The target was a protein from the fungal order Polyporales containing a DRBM, or double-stranded RNA-binding motif, and the sequence used may be just one domain of it.

Target sequence: MSLNDGTVALNNLLQQKNQLTLLSWEESRSGPHHAPLWTSICKINGQEIARGTGAAKYLARDMAAKAAHEYLTQAAAGQ

The binder was a nanobody of 112 residues.

Starting sequence: EVQLVESGGGLVQAGGSLRLSCVASGITFPNAGMAWYRQPPGNERDWVATIVNGLTVEADSVKGRFTVSRDNAKNTLYLQMNSLEPEDTATYYCWDRSSNIWGQGTLVTVSS

Computed backbone of the complex, before any changes:
Amino acid sequence: MSLNDGTVALNNLLQQKNQLTLLSWEESRSGPHHAPLWTSICKINGQEIARGTGAAKYLARDMAAKAAHEYLTQAAAGQ
Amino acid sequence: EVQLVESGGGLVQAGGSLRLSCVASGITFPNAGMAWYRQPPGNERDWVATIVNGLTVEADSVKGRFTVSRDNAKNTLYLQMNSLEPEDTATYYCWDRSSNIWGQGTLVTVSS
């Protein structure tokens, strides 16, 4: 089982520049208590660059982190 | 309309330095992010560095040697390349995320 692959990839990308302080998260929960939907928003200096959703907070954050890593390292998705 | 024009490439010996420029027209800074990519001869285009809202990141293969920066007043993105190696030989492209526009590229050749 993957353990936070998106979060690890994003943190590794940023760690050597000491830029983790530019990274911030906004997280929210919606939907019924028994079937929550978590949304995590990844921001750089207050600017949203990616978001993710999931049934648990860590899943939403990992999805958002993976998307943020792709945002920062991949240009060609819309070619 | 958006245009990106790279310049500053050329032939340089290993260990040398070059500074690439990407002059943008039709867009304003700051924006959703800009990046440098490179395409070595006969290979796929590889990500080099990204700048977005004050954050800069560089690929592991160039970290510590290349630095991306931006001058918003001049609408120009820069790539400072130090300690160049023959493996850095490639055509270098700038890219604007908001418009999804690429420049025409500038060739860098690093000789031994």
């Amino acid at each position: 089982m993957s353990l936070n692959d998106g979060t690890v990839a994003l943190n590794n990308l940023l760690q050597q520049k000491n830029q983790l302080t530019l990274l911030s998260w906004e997280e929210s929960r919606s939907g019924p208590h028994h079937a929550p939907l978590w949304t995590s928003i990844c921001k750089i200096n207050g600017q949203e660059i990616a978001r993710g959703t999931g049934a648990a907070k860590y899943l939403a954050r990992d999805m958002a982190a993976k998307a943020a890593h792709e945002y920062l390292t991949q240009a060609a998705a819309g070619q | 309309e958006v245009q990106l024009v790279e310049s500053g490439g050329g032939l340089v010996q290993a260990g040398g330095s070059l500074r690439l420029s990407c002059v943008a027209s039709g867009i304003t800074f700051p924006n959703a992010g800009m990046a440098w990519y490179r395409q070595p001869p006969g290979n796929e285009r590889d990500w080099v560095a990204t700048i977005v809202n004050g954050l800069t990141v560089e690929a592991d293969s160039v970290k510590g040697r290349f630095t991306v920066s931006r001058d918003n007043a001049k609408n120009t993105l820069y790539l400072q390349m130090n300690s160049l190696e023959p493996e850095d030989t490639a055509t270098y492209y700038c890219w604007d995320r908001s418009s999804n526009i690429w420049g025409q590229g500038t060739l860098v050749t690093v000789s031994s």

Numbering is sequential along each chain, not by an antibody scheme. The starting nanobody covered a site formed by the target's helical residues L13, L14, K17, Q19, L22, Y71 and L72 and their neighbours, along with the stretch from I44 to Q47. Each mutant was built on the best design so far, the incumbent, and compared with it. All structures and binding effects here, however plausible, are predictions and were not measured.

## Mutant 1: N53D and V57F

In CDR2, N53 hydrogen-bonded to the target's backbone at I44 and N45, and V57 rested on target L13. With N53D and V57F, predicted binding fell sharply. No reliable complex emerged. Aspartate cannot donate hydrogen bonds as asparagine does, and phenylalanine may have been too bulky, but their effects could not be separated.

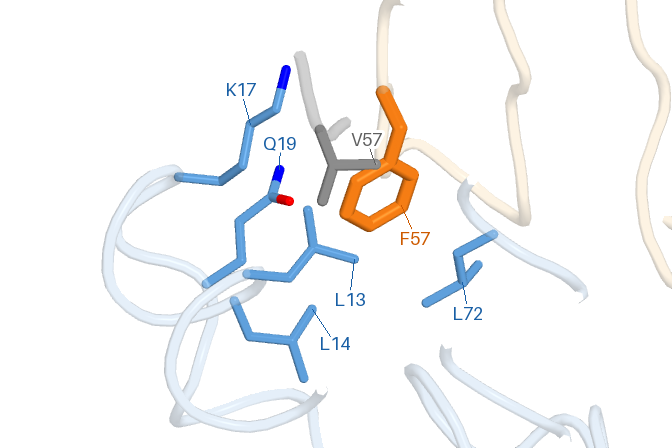
V57F near target L13, L14, K17, Q19 and L72, with the old side chain gray, the new one orange and target residues blue. In every panel, a dashed line is a polar contact in that particular model; the description keeps to bonds found in a majority of the models.

## Mutant 2: T50L and T56G

CDR2's T50 hydrogen-bonded to the backbone of target L72, and T56 to target K17 and Q19. For the T50L and T56G mutant, modelled binding deteriorated greatly. Its placement was uncertain. Both replacements removed a bonding hydroxyl, and either loss could have mattered.

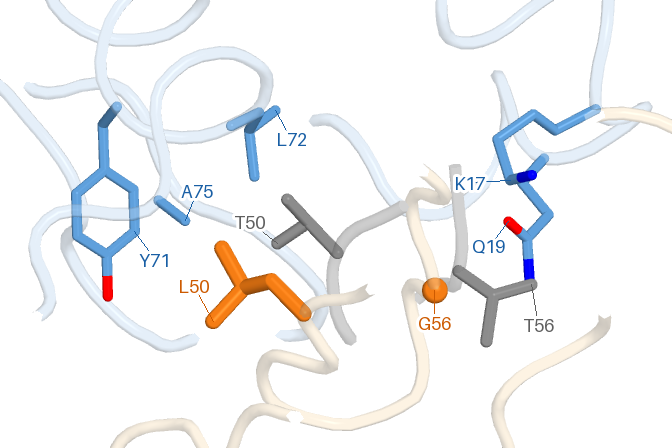
T56G and T50L with target K17, Q19, Y71, L72 and A75.

## Mutant 3: V52A and T56M

V52, in CDR2, only grazed target I44, Q47, I49, Y71 and L72, while T56 bonded to K17 and Q19. With V52A and T56M, the binder was expected to bind about equally well, and the incumbent stayed. A52 touched even less, and M56 kept only the backbone bond to target Q19. Binder E58 gained a backbone bond to target Q16, though N53 lost its side-chain bonds. Neither original side chain appeared essential.

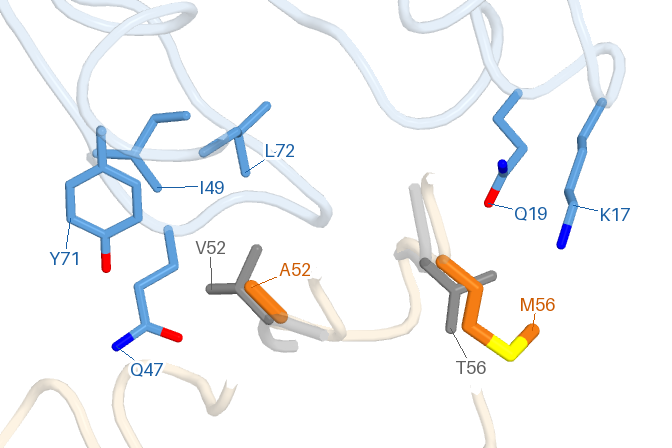
T56M and V52A with target K17, Q19, Q47, I49, Y71 and L72.

## Mutant 4: V52S and R97F

V52S changed the loosely touching valine, and R97F a CDR3 arginine that lay against target Y71 and bonded to its backbone. Computed binding went down steeply. The model found no convincing arrangement. Phenylalanine cannot supply arginine's hydrogen bond, a plausible cause, although serine may have contributed.

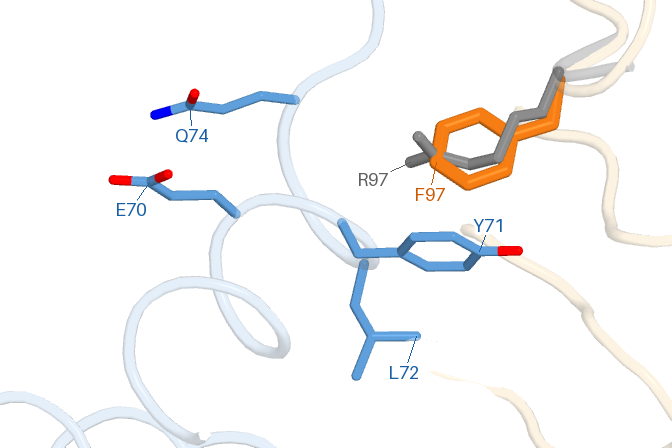
R97F laid onto the earlier design's pose, with target E70, Y71, L72 and Q74.

## Mutant 5: N53A

N53A alone removed the amide that bonded to the backbone of target I44 and N45 and lay against Q47. Predicted binding deteriorated. A53 touched target I44 and Q47 and kept its own backbone bond to N45, but the side-chain bonds vanished, as did bonds from binder A32, Y37 and T56. The asparagine probably helped seat the wider interface.

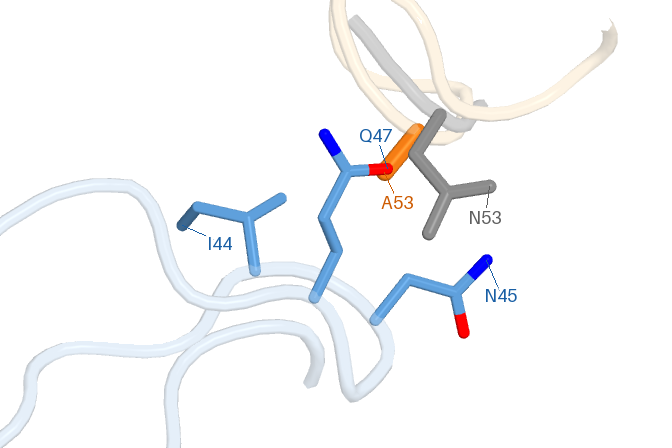
N53A with target I44, N45 and Q47.

## Mutant 6: G54A and L55Q

In CDR2, G54 brushed target L22 and N45, while L55 nestled among target L14, Q19, L22, I44 and L72. With G54A and L55Q, the binder was predicted to bind far worse. It had no dependable docked position. A polar glutamine probably suited this greasy pocket poorly, and alanine may also have strained the loop.

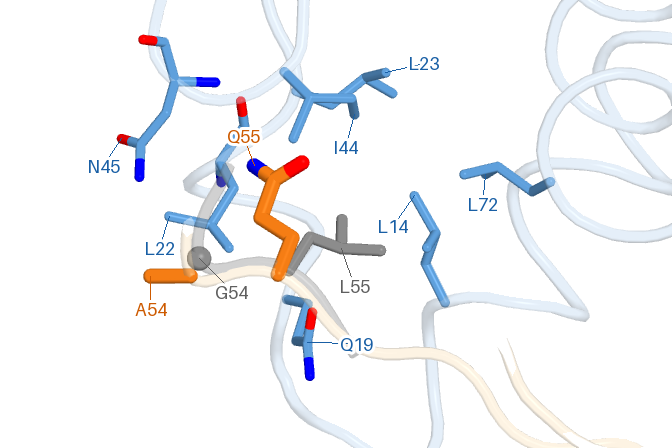
L55Q and G54A laid onto the earlier design's pose, with target L14, Q19, L22, L23, I44, N45 and L72.

## Mutant 7: N100P

N100, in CDR3, had no lasting contact with the target. With N100P, modelled binding went down. Proline made no steady contact either, and a backbone bond to target Y71 merely shifted from binder A32 to G33. The contacts did not explain the decline.

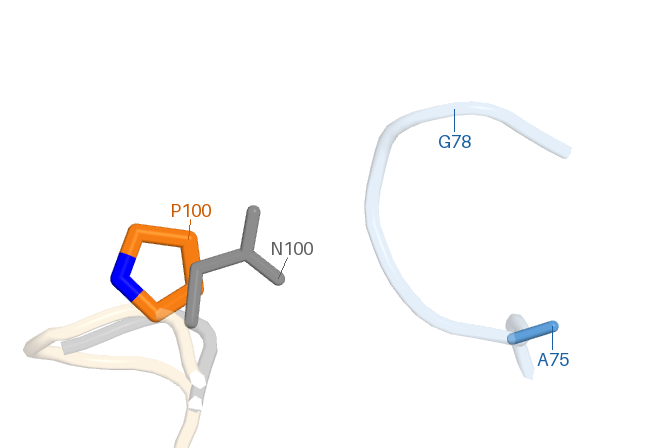
N100P with target A75 and G78.

## Mutant 8: A32T and T56E

CDR1's A32 bonded through its backbone to target Y71, and T56 bonded to target K17 and Q19. For the A32T and T56E mutant, predicted binding improved, making it the incumbent. E56 formed a salt bridge with target K17 and kept the Q19 bond, while T32 only skimmed Y71. A second acid beside the lysine, joining binder E58, was the likeliest explanation, though neither replacement was tested alone.

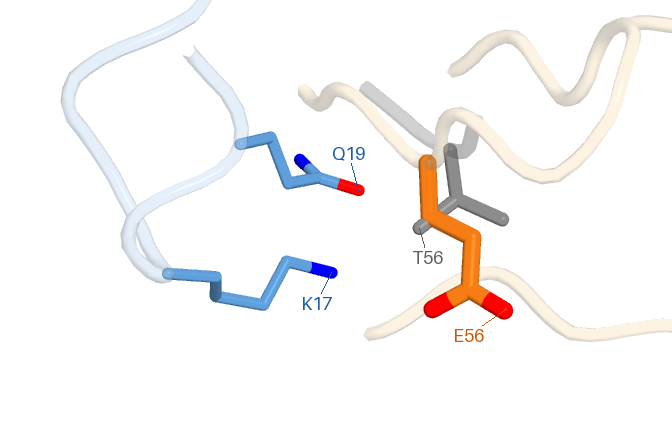
T56E with target K17 and Q19.

## Mutant 9: V52L and R97S

V52 lightly touched target I44, Y71 and L72, and R97 held the ring and backbone of Y71. With V52L and R97S, the binder was expected to bind much worse. Yet L52 fitted against target I44, I49, Y71 and L72, and S97 still touched and hydrogen-bonded to Y71. Losing arginine's bond to the target backbone may have outweighed the added packing, but the contacts poorly explained so large a drop.

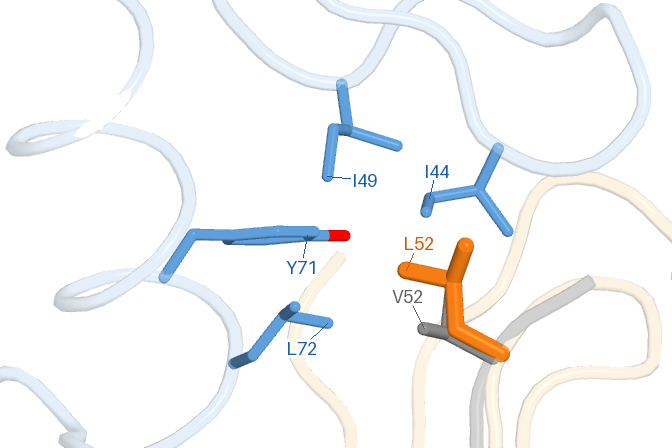
V52L with target I44, I49, Y71 and L72.

## Mutant 10: P30S

P30S replaced a CDR1 proline with no regular target contact. Computed binding stayed about level, and the incumbent was kept. S30 also stayed clear, although binder N31 and T32 gained backbone bonds to target Q47 and Y71. The position probably lay too far out to matter much.

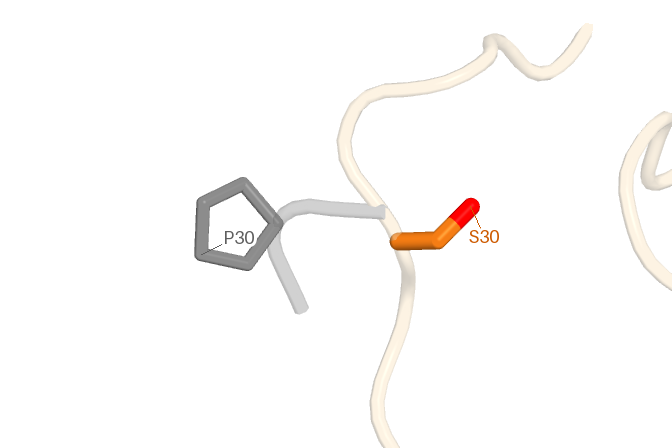
P30S, with no target residue close enough to be drawn.

## Mutant 11: N53R and R97Y

N53 lay against target I44 and Q47 and made a backbone bond to N45, while R97 engaged target Y71. For the N53R and R97Y mutant, predicted binding deteriorated severely. No trustworthy complex was obtained. Arginine may have crowded position 53, or tyrosine may have failed to reproduce the bond to the target's Y71 backbone.

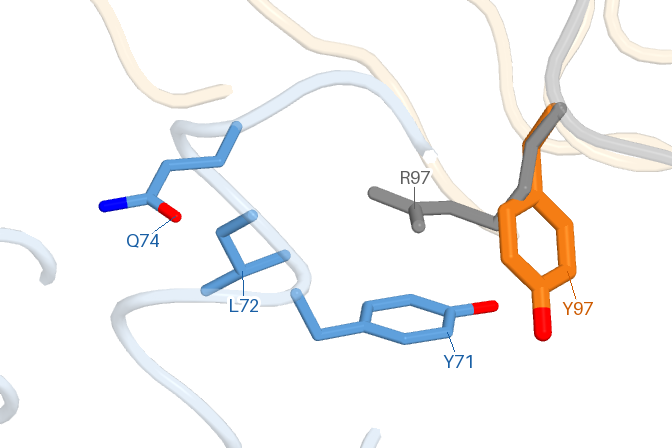
R97Y laid onto the earlier design's pose, with target Y71, L72 and Q74.

## Mutant 12: G33V

G33, in CDR1, scarcely reached target Y71. With G33V, the modelled binder bound worse. V33 did press against the tyrosine, but binder N53 shifted from target I44 and Q47 toward N45. The branched side chain may have been large enough to disturb the neighbouring loop's fit.

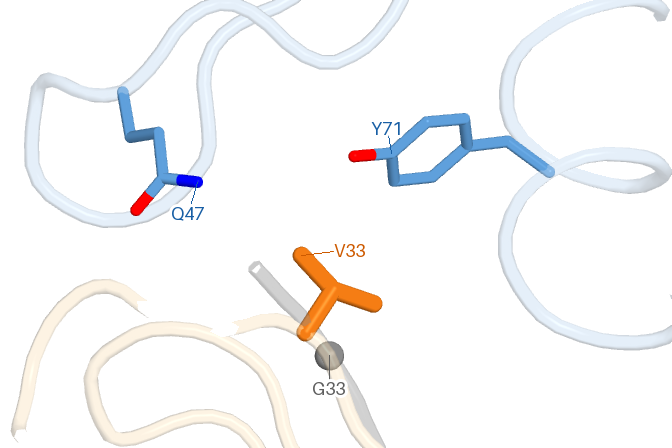
G33V with target Q47 and Y71.

## Mutant 13: N53T and R97F

N53T changed the asparagine beside target I44, N45 and Q47, and R97F the arginine on target Y71. Predicted binding dropped steeply. The binder could not be placed with confidence. As in mutant 11, two polar anchors had changed together, and either could have been responsible.

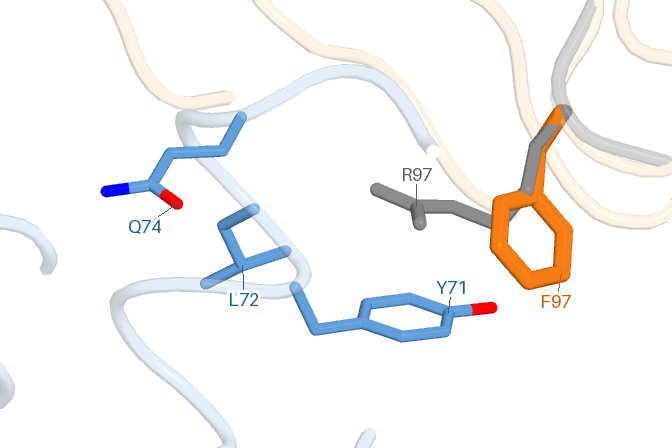
R97F laid onto the earlier design's pose, with target Y71, L72 and Q74.

## Mutant 14: F29D and G33A

In CDR1, F29 made no steady target contact and G33 just brushed target Y71. For the F29D and G33A mutant, computed binding improved, and it became the incumbent. A33 settled against Y71, D29 stayed off the interface, and binder N53 regained its bond to the backbone of target N45. A methyl group may have filled a gap too small for valine, though an indirect effect of D29 remained possible.

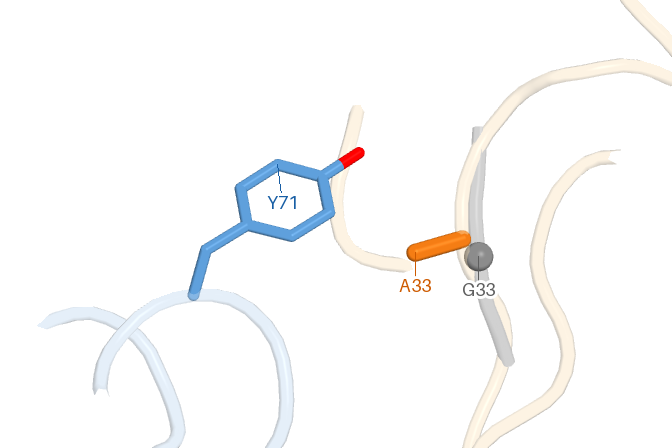
G33A with target Y71.

## Mutant 15: E56M and N100I

E56 formed the salt bridge with target K17, and N100 now bonded to the backbone of target G78. With E56M and N100I, the binder was predicted to bind worse. M56 kept only the backbone bond to target Q19, I100 merely grazed Q79, and binder R97 lost a bond to Q74. The decline fitted a useful role for the salt bridge, but the CDR3 losses could also account for it.

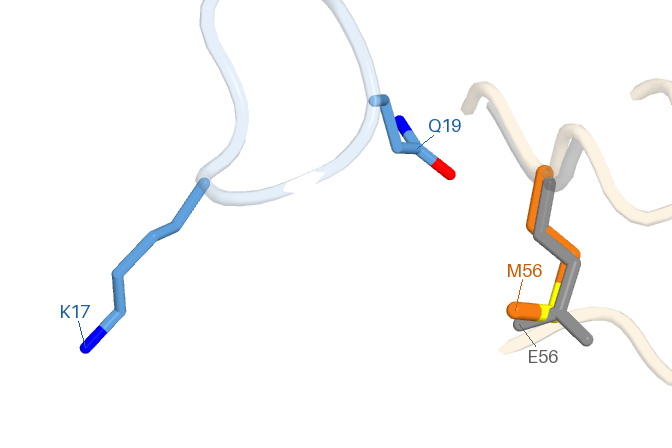
E56M with target K17 and Q19.

## Mutant 16: E58G and R97Q

CDR2's E58 was salt-bridged to target K17, and R97 bonded to the backbone of target Y71 and Q74. With E58G and R97Q, modelled binding fell heavily. The complex had no well-defined geometry. Glycine removed a charge pair and glutamine lacked arginine's reach, so both sides of the interface may have suffered.

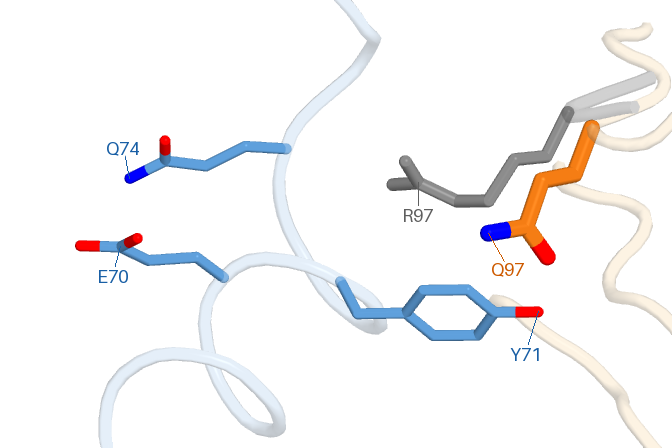
R97Q laid onto the earlier design's pose, with target E70, Y71 and Q74.

## Mutant 17: V52Y

V52 still made only glancing contact with target I44, Q47, I49, Y71 and L72. For the V52Y mutant, predicted binding improved, giving a new incumbent. The ring lay against target I44, I49, Y71 and L72, and the residue hydrogen-bonded to Q47 and the backbone of E48. Tyrosine apparently suited a hydrophobic hollow with a polar rim, outweighing the loss of binder N53's side-chain bond to target N45.

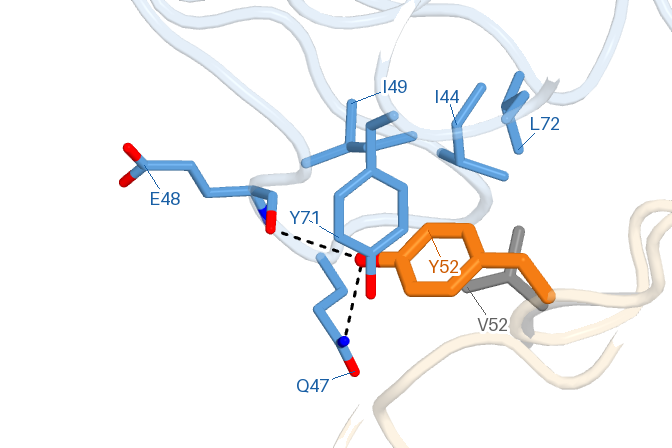
V52Y with target I44, Q47, E48, I49, Y71 and L72.

## Mutant 18: Y52V and N53I

Y52 filled that hollow, and N53 bonded to target I44 and N45. With Y52V and N53I, the binder was expected to bind far worse. V52 again touched only lightly, I53 lay against target N45 and Q47 without the I44 bond, and binder E56 lost its salt bridge. The reversion undid the previous gain, and losing the amide probably added to the cost.

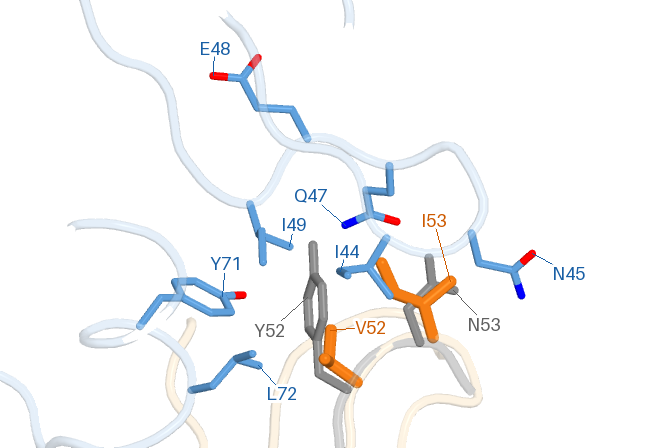
Y52V and N53I with target I44, N45, Q47, E48, I49, Y71 and L72.

## The final design

Mutant 17 was the best overall, carrying F29D, A32T, G33A, V52Y and T56E. Its predicted binding was far better than the starting design's, and its modelled interface was moderately confident.

Final sequence: EVQLVESGGGLVQAGGSLRLSCVASGITDPNTAMAWYRQPPGNERDWVATIYNGLEVEADSVKGRFTVSRDNAKNTLYLQMNSLEPEDTATYYCWDRSSNIWGQGTLVTVSS

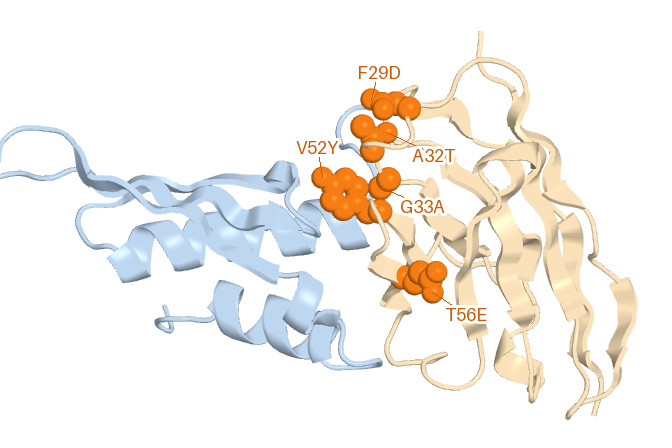
The whole final complex, with the target pale blue, the binder pale orange and side chains that differ from the start as orange spheres.

The predictions favored a binder that filled the target's hydrophobic patches and hydrogen-bonded to its exposed backbone. CDR2 carried much of this: tyrosine at 52 for the hollow between target I44, I49, Y71 and L72, asparagine at 53 for the I44 backbone, leucine at 55 for the pocket by L14 and L22, and acids at 56 and 58 for K17. Of these, only positions 52 and 53 were tested singly.

Around the target's Y71 to A75, the favored design had a small alanine at binder position 33, threonine at 50 and arginine at 97, supported by the unvaried Y37, W47 and W95. Every mutant lacking R97 fared far worse in the predictions, though each carried a second replacement.

The predictions argued against replacing binder N53 or R97, and against valine at 33 or proline at 100. More tentatively, they disfavored a polar residue at 55, a larger one at 57 and stripping the acids that faced target K17.